The surface this binder covers on its target, a Swiss Army Knife 2H phosphoesterase domain-containing protein from Cyanobacteriota, combines one face of a helix with a neighbouring patch of strand residues, bordered by loops that carry charged side chains. The 67-residue minibinder lays two helices across it.

Target sequence: MISYSLQITSKLMLLAKGILKYYPLEGESNNIGWLILECDRDLGLYYSWFVQRQLGLRLQHPRLGSHITVVRGEVVENILRWSAYPSRVINFYYSNEIKTNGRYWWLNVYAPCLMSIRQELGLEVKPEYDFHVTIGVWV

Starting binder sequence: MITLKVTFQGKELSIEVPENMSEAEEIAFYKSQKLGKKYDLSFEETEELNELFFKRLFEAAEKLKEQ

Predicted complex (target, then binder):
């Protein structure tokens, strides 16, 4: 696996906002969660364009657009709190340092409110791959 | 380790976190909850405190890069 970092101008932490979207619980026990924070669609497009301009790589955009995965495929212990914050606006910080493993390209995200939401659901406060917004996939 | 200091509701509070940003974020979250319980802060006040520590973390990280 090859890991690279790419900066636009200078390294910055940027404030943005997104909107929570809970999908219906799944699985035989109705306890498998999928929760995202929907972000401005142009966030991912801007950084994907920068990758194309700087490196000539055309990235495939995420199917759901620019988003942060809060819960995906995890067993939710406190299902009574599922959908507690429908369409809530959440602030988050992201780094403009573009990260990659060669195939996936992303920005690191720091989101105290998302950690609180995960804890409320009975999950570890950070997901396995940490919070991030995928800007594209190279195929 | 990095020492993060904030002033919150007239109190000067500090925590120590590792230099790794992801670990520091998680540790600051838990330490803010501990301080919230100590000072009987609401859920929202505890989140505000954690965001202040997080801002200080980024400021500290940026200064280290300038050296």
């Amino acid at each position: 696996m090859i890991s690279y970092s790419l900066q636009i101008t200078s390294k910055l932490m940027l404030l943005a906002k997104g909107i929570l979207k809970y999908y219906p619980l799944e699985g035989e026990s109705n306890n498998i969660g999928w929760l995202i924070l929907e972000c401005d669609r142009d966030l991912g497009l801007y950084y994907s364009w920068f990758v194309q301009r700087q490196l000539g790589l055309r990235l495939q955009h995420p199917r759901l657009g620019s988003h942060i995965t809060v819960v995906r495929g995890e067993v939710v212990e406190n299902i009574l709190r599922w959908s507690a914050y429908p369409s809530r606006v959440i602030n988050f910080y992201y780094s403009n340092e573009i990260k990659t493993n060669g195939r996936y390209w992303w920005l690191n995200v720091y989101a105290p409110c998302l950690m609180s939401i995960r804890q409320e659901l009975g999950l570890e406060v950070k997901p396995e791959y940490d919070f991030h917004v995928t800007i594209g996939v190279w195929v | 380790m990095i020492t993060l200091k904030v002033t919150f509701q007239g109190k000067e509070l500090s925590i120590e976190v590792p230099e790794n940003m992801s670990e520091a974020e998680e540790i600051a979250f838990y330490k803010s909850q501990k301080l919230g319980k100590k000072y009987d802060l609401s859920f929202e006040e505890t989140e505000e405190l954690n965001e202040l520590f997080f801002k200080r973390l980024f400021e500290a990280a940026e200064k280290l890069k300038e050296q």

The binder's first helix runs past target Y110, M115, V125 and K126, while its second reaches from target S116 over P112 and Y93 to M13 and K11. Nothing here is measured: every structure and outcome is a prediction. Each round mutates the incumbent, the best binder design so far.

## Round 1: S22N/F43K/E62N

Binder S22 hydrogen-bonds to target K126 and D130, F43 rests on target S116, and E62 grazes target K11. What is your best estimate: does S22N/F43K/E62N strengthen, weaken or preserve binding?

It strengthens it, by this prediction, and all three mutations are kept. K43 forms a salt bridge with target E120, and N62 lies against target M13 and hydrogen-bonds to its backbone. N22 retains only the backbone bond to target K126. The new polar links plausibly explain the gain, though their effects cannot be separated.

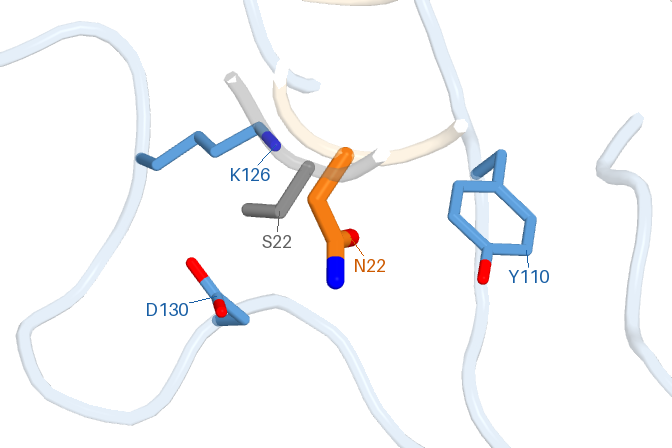
S22N beside target Y110, K126 and D130, with the old side chain gray, the new one orange and target residues blue. The close-ups each come from a single predicted structure, whose polar contacts are dashed; the discussion ignores those that don't recur across predictions.

## Round 2: N50Y/F54M

Binder N50 only brushes target P112, whereas F54 nestles against target Y93, Y110 and P112. Is N50Y/F54M worse at binding than the incumbent?

Yes, it is predicted to be worse, and the incumbent stays. The variant cannot be placed reliably, so its contacts offer no explanation, and either mutation could be responsible.

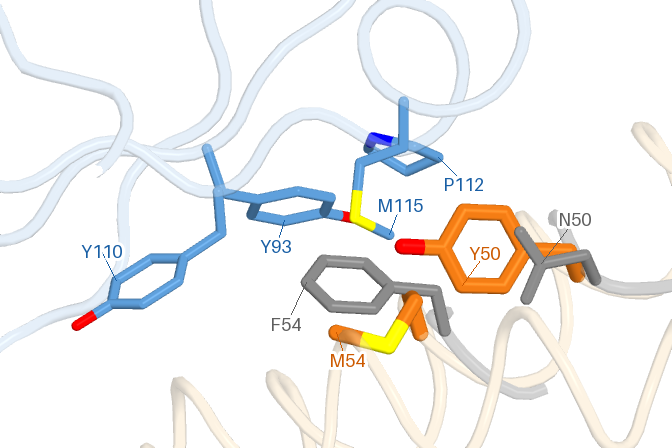
F54M and N50Y near target Y93, Y110, P112 and M115.

## Round 3: M21Y/F58E

Binder M21 leans on target Y110, and F58 covers target M13, L14 and Y93. Would M21Y/F58E be a stronger or a weaker candidate for binding?

Much weaker, the prediction suggests, so it is dropped. No dependable pose emerges. Putting a carboxylate against a largely nonpolar patch is a likely cost, although the bulkier Y21 may contribute.

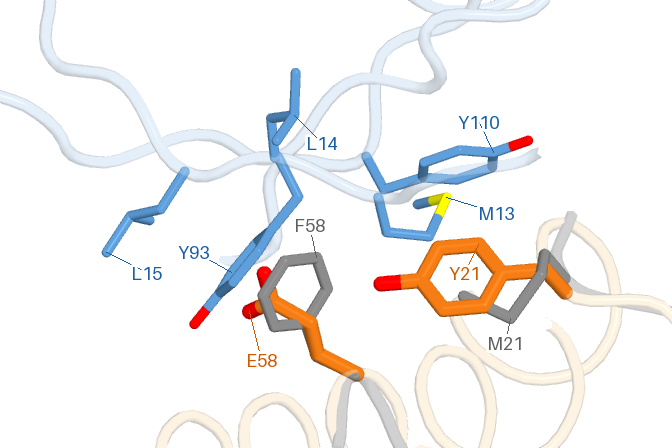
F58E and M21Y, laid onto the earlier design's pose, near target M13, L14, Y93 and Y110.

## Round 4: F54Y

In the binder's second helix, F54 touches target Y93, Y110 and P112. Do you estimate that F54Y, which adds just a hydroxyl, strengthens, weakens or preserves binding?

It weakens it, by the computed estimate, and F54 stays. Y54 keeps contact with target P112 but loses both tyrosines. The site probably has trouble accommodating a longer side chain with a polar tip.

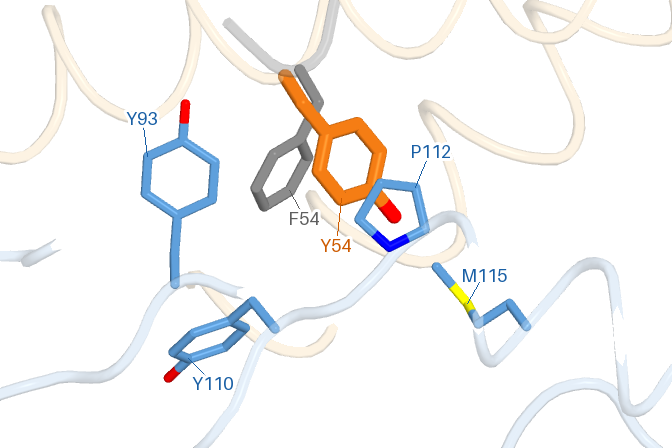
F54Y among target Y93, Y110, P112 and M115.

## Round 5: R56E/F58V

Binder R56 has no steady contact with the target, while F58 lies over target M13, L14 and Y93. Does R56E/F58V bind worse than the incumbent?

No, it is predicted to bind better, and it takes over. V58 still meets target M13 and Y93, binder N62 now reaches target L12, and E56 stays out of the interface. A compact hydrophobic residue may let this end of the helix settle better, but the charge reversal could also matter.

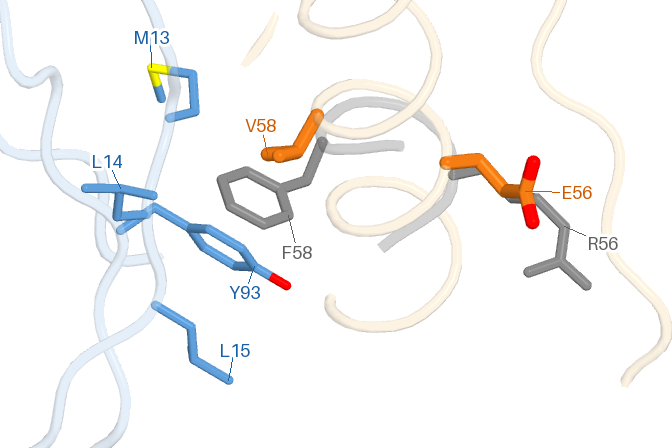
F58V and R56E, with target M13, L14, L15 and Y93.

## Round 6: E26R/F54Y/N62Y

Binder E26 touches target V125, F54 sits against target Y93, Y110 and P112, and N62 meets target L12 and bonds to the M13 backbone. Would E26R/F54Y/N62Y make a stronger or a weaker candidate?

A far weaker one, as modelled, and it is set aside with its pose uncertain. F54Y is already unfavorable alone, and replacing N62 probably sacrifices its hydrogen bond as well.

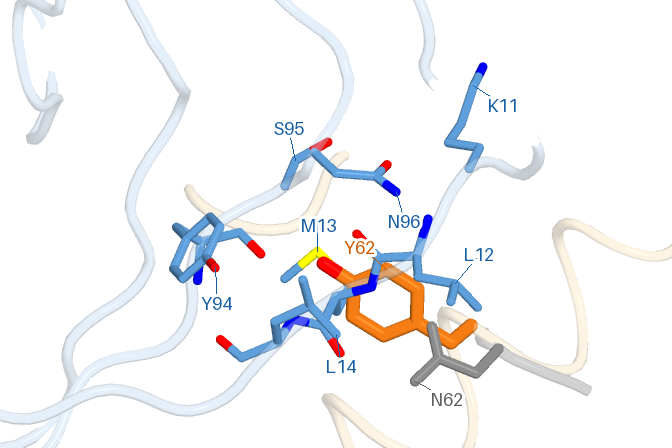
N62Y, laid onto the earlier design's pose, near target K11, L12, M13 and Y94.

## Round 7: K43Y/N62L

In the incumbent, K43 hydrogen-bonds to target S116 and pairs with target E120, while N62 engages target L12 and the M13 backbone. Would you expect K43Y/N62L to strengthen, weaken or preserve binding?

It weakens it greatly, by this prediction, and neither mutation is kept. There is no trustworthy pose, but chemistry suggests a reason: tyrosine lacks the charge for the salt bridge, and leucine's side chain cannot hydrogen-bond.

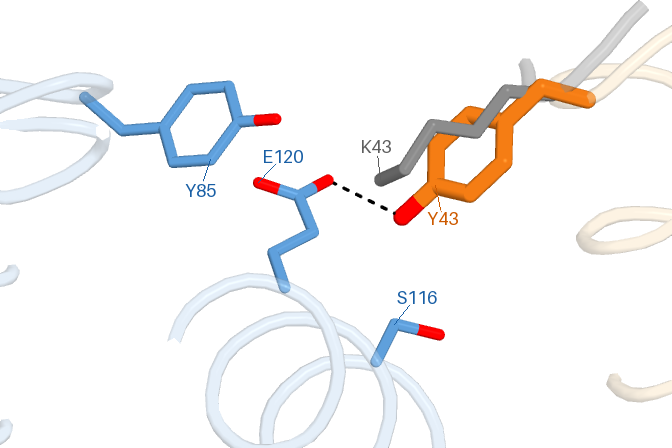
K43Y near target Y85, S116 and E120.

## Round 8: K65N

Near the end of the binder's second helix, K65 lies against target K11. Is K65N worse at binding than the incumbent?

No, its predicted binding is better, making it the new incumbent. N65 still touches target K11 and adds a hydrogen bond to its backbone. The benefit likely comes from that bond and from removing a positive charge beside another.

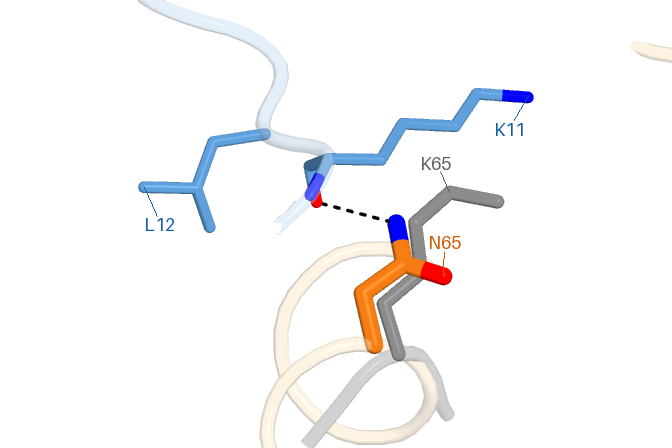
K65N beside target K11 and L12.

## Round 9: N22H/E26D/F54Y

Binder N22 bonds through its backbone to target K126, E26 rests on target V125, and F54 contacts target Y93, Y110 and P112. Is N22H/E26D/F54Y a stronger or a weaker candidate?

Far weaker, it appears from the prediction, so the incumbent stands. H22 keeps the backbone bond and touches target Y110 and D130, D26 trades target V125 for a salt bridge with K126, and Y54 retains the old ring's partners. These contacts do not explain the drop, though round 4 makes F54Y a suspect.

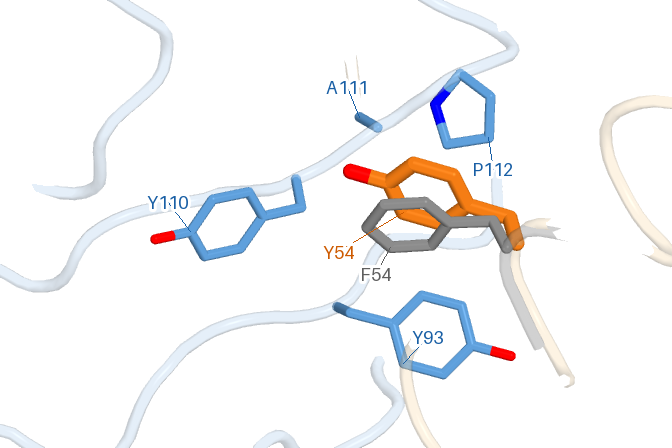
F54Y with target Y93, Y110, A111 and P112.

## Round 10: F29S/Y30M/N65Q

Binder F29 spans target M115, S116, Q119 and V125, Y30 also meets V125, and N65 bonds to the backbone of target K11. By your estimate, does F29S/Y30M/N65Q strengthen, weaken or preserve binding?

It sharply weakens predicted binding and is discarded. S29 scarcely reaches target M115, M30 has no steady partner, and Q65 touches target K11 without the hydrogen bond. Binder E26 also moves from target V125 to a salt bridge with K126. Losing the first helix's aromatic packing is plausibly the main cost.

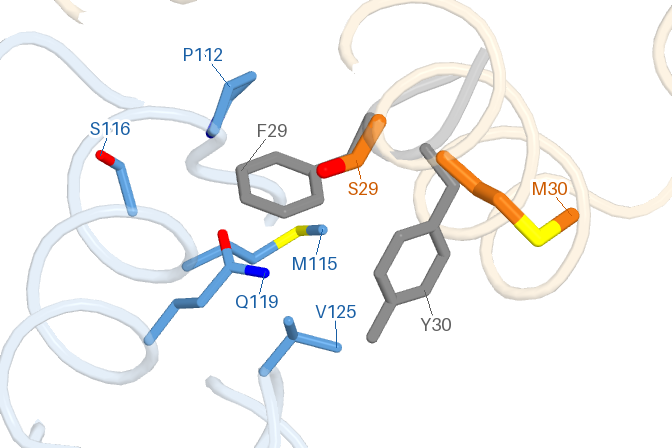
F29S and Y30M facing target P112, M115, S116, Q119 and V125.

## Round 11: F54M

Binder F54 still occupies the patch formed by target Y93, Y110 and P112. Is F54M on its own worse at binding than the incumbent?

No, it is computed to be better, and M54 is carried forward. It contacts target Y93 and P112, while binder N22 gains a side-chain hydrogen bond to target K126. Flexible, nonpolar methionine may fit here more easily than a rigid ring. This points toward N50Y as the trouble in round 2, although the surrounding sequence has since changed.

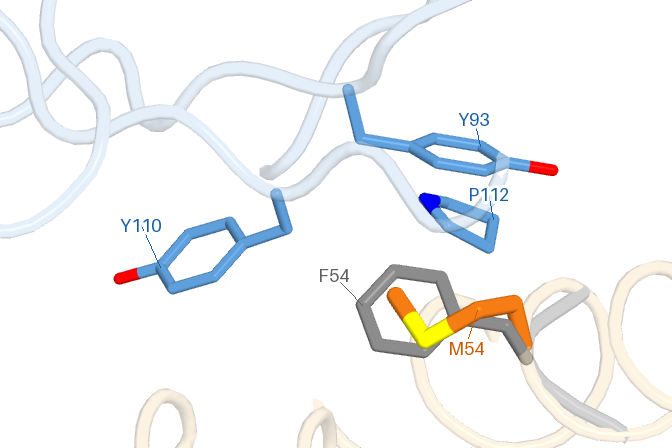
F54M against target Y93, Y110 and P112.

## Round 12: N22S/N62S

Binder N22 hydrogen-bonds to target K126, and N62 sits against target L12 and M13, bonding to the latter's backbone. Would N22S/N62S be a stronger or a weaker candidate?

Much weaker, as predicted here, and it is not adopted. S22 adds a bond to target D130, but S62 loses steady contact, the pose shifts, and binder E25 no longer packs against target K126. Serine is probably too short to do the job of N62.

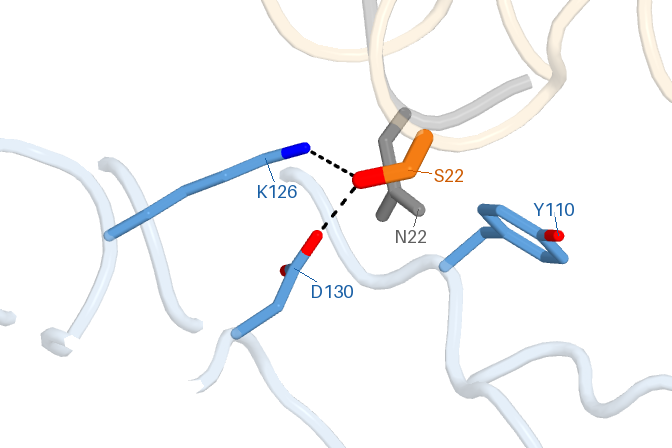
N22S near target Y110, K126 and D130.

## Round 13: E66Q

Binder E66, next to the chain's last residue, makes no lasting contact with the target. What is your estimate for E66Q: is binding strengthened, weakened or preserved?

It is roughly preserved, by this prediction, so the incumbent keeps E66. Q66 reaches target L12, but this peripheral contact seems to add little.

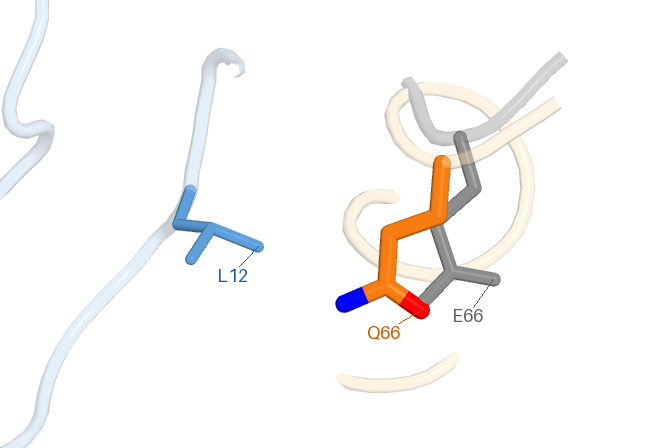
E66Q beside target L12.

## Round 14: E25R/Q33M/K43E

Binder E25 lies against target Y110 and M115, bonds to the A111 backbone and forms a salt bridge with K126. Binder Q33 hydrogen-bonds to target Q119, and K43 pairs with target E120. Is E25R/Q33M/K43E worse at binding than the incumbent?

Yes, far worse in the prediction, and it is rejected. Its placement is unresolved, but both charge reversals would turn attraction into repulsion, and methionine would forfeit the bond to target Q119.

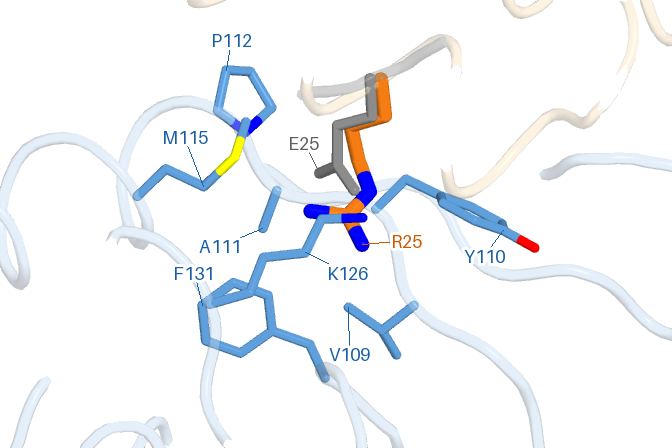
E25R, laid onto the earlier design's pose, among target Y110, A111, M115 and K126.

## Round 15: N22S/E25S/N50S

Binder N22 bonds to target K126, E25 engages target Y110, A111, M115 and K126, and N50 skims target P112. Would N22S/E25S/N50S give a stronger or a weaker candidate?

Stronger, the prediction suggests, and it becomes the incumbent. S22 bonds to target K126 and D130, S25 touches target Y110 and bonds to K126, and S50 remains marginal. Binder F29 and E51 gain contact with target P112, and binder E26 with target K126. Smaller side chains may allow a snugger fit that outweighs the lost salt bridge. The presence of N22S here also supports blaming N62S in round 12.

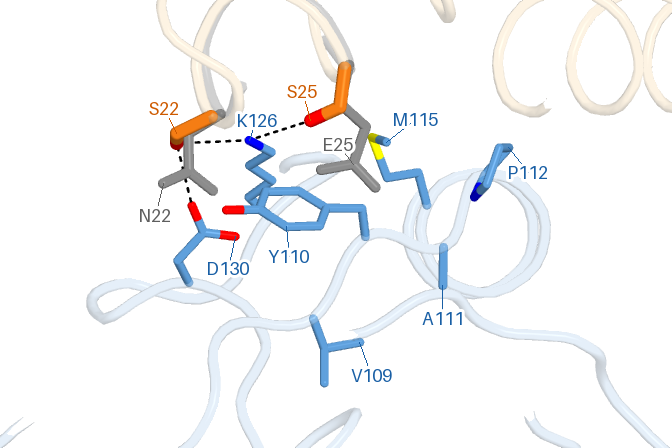
E25S and N22S with target Y110, A111, M115, K126 and D130.

## Round 16: K43E/K55W/V58F

Binder K43 pairs with target E120, K55 only just reaches target Y93, and V58 rests on target M13 and Y93. Does K43E/K55W/V58F, in your estimation, strengthen, weaken or preserve binding?

It weakens it considerably, by the computed estimate, and the incumbent holds. W55 lies against target Y93 and F58 adds target Y110, but E43 loses steady contact. The broken salt bridge is a likely cause, and the larger rings may also crowd the interface.

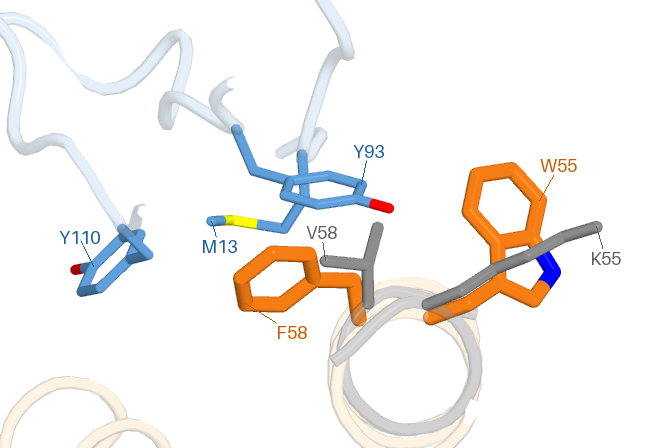
V58F and K55W over target M13, Y93 and Y110.

## Round 17: E26W/N62I

Binder E26 touches target V125 and K126, while N62 meets target L12 and M13 and bonds to the M13 backbone. Does E26W/N62I bind worse than the incumbent?

Yes, it is predicted to be far worse, and is not kept. W26 has the same partners, but I62 hardly reaches target M13. Binder M21 also loses target M13, and binder S22 its bonds to target K126. Losing the N62 hydrogen bond probably hurts, and tryptophan may disturb the first helix.

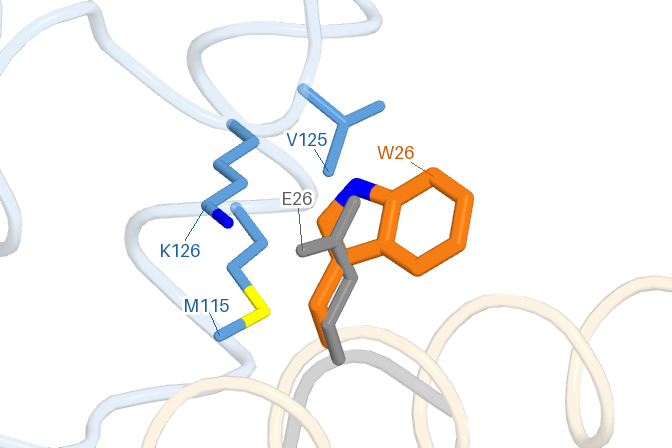
E26W near target M115, V125 and K126.

## What the target asks of a binder

The best design overall comes from round 15. It differs from the start by E25S/F43K/N50S/F54M/R56E/F58V/E62N/K65N, is predicted to bind far better, and has a confidently modelled interface.

Final binder sequence: MITLKVTFQGKELSIEVPENMSEASEIAFYKSQKLGKKYDLSKEETEELSELFMKELVEAANKLNEQ

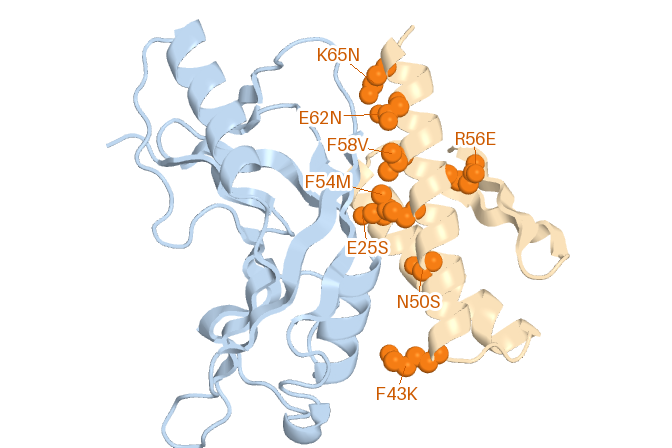
The whole final complex, with the target pale blue, the binder pale orange and the side chains that differ from the start as orange spheres.

The predictions favor a hydrophobic centre of well-fitted side chains. On the binder, that means aromatic F29 against the target helix, Y30 on target V125, M21 on target Y110, flexible M54 by target Y93 and P112, and compact V58 over target M13 and Y93.

Around that centre, they favor specific polar partners. Binder S22 and S25 bond to target K126, Q33 to target Q119 and E47 to target S116, while positive K43 faces target E120. Binder N62 and N65 reach the backbone of target M13 and K11. Of the retained mutations, only F54M and K65N show their benefit in isolation.

The predictions disfavor tyrosine at binder position 54. With less certainty, because these changes come in combinations, they also argue against stripping the rings from 29 and 30, placing arginine at 25 or tyrosine at 50, putting an acid at 43 or 58, and replacing N62.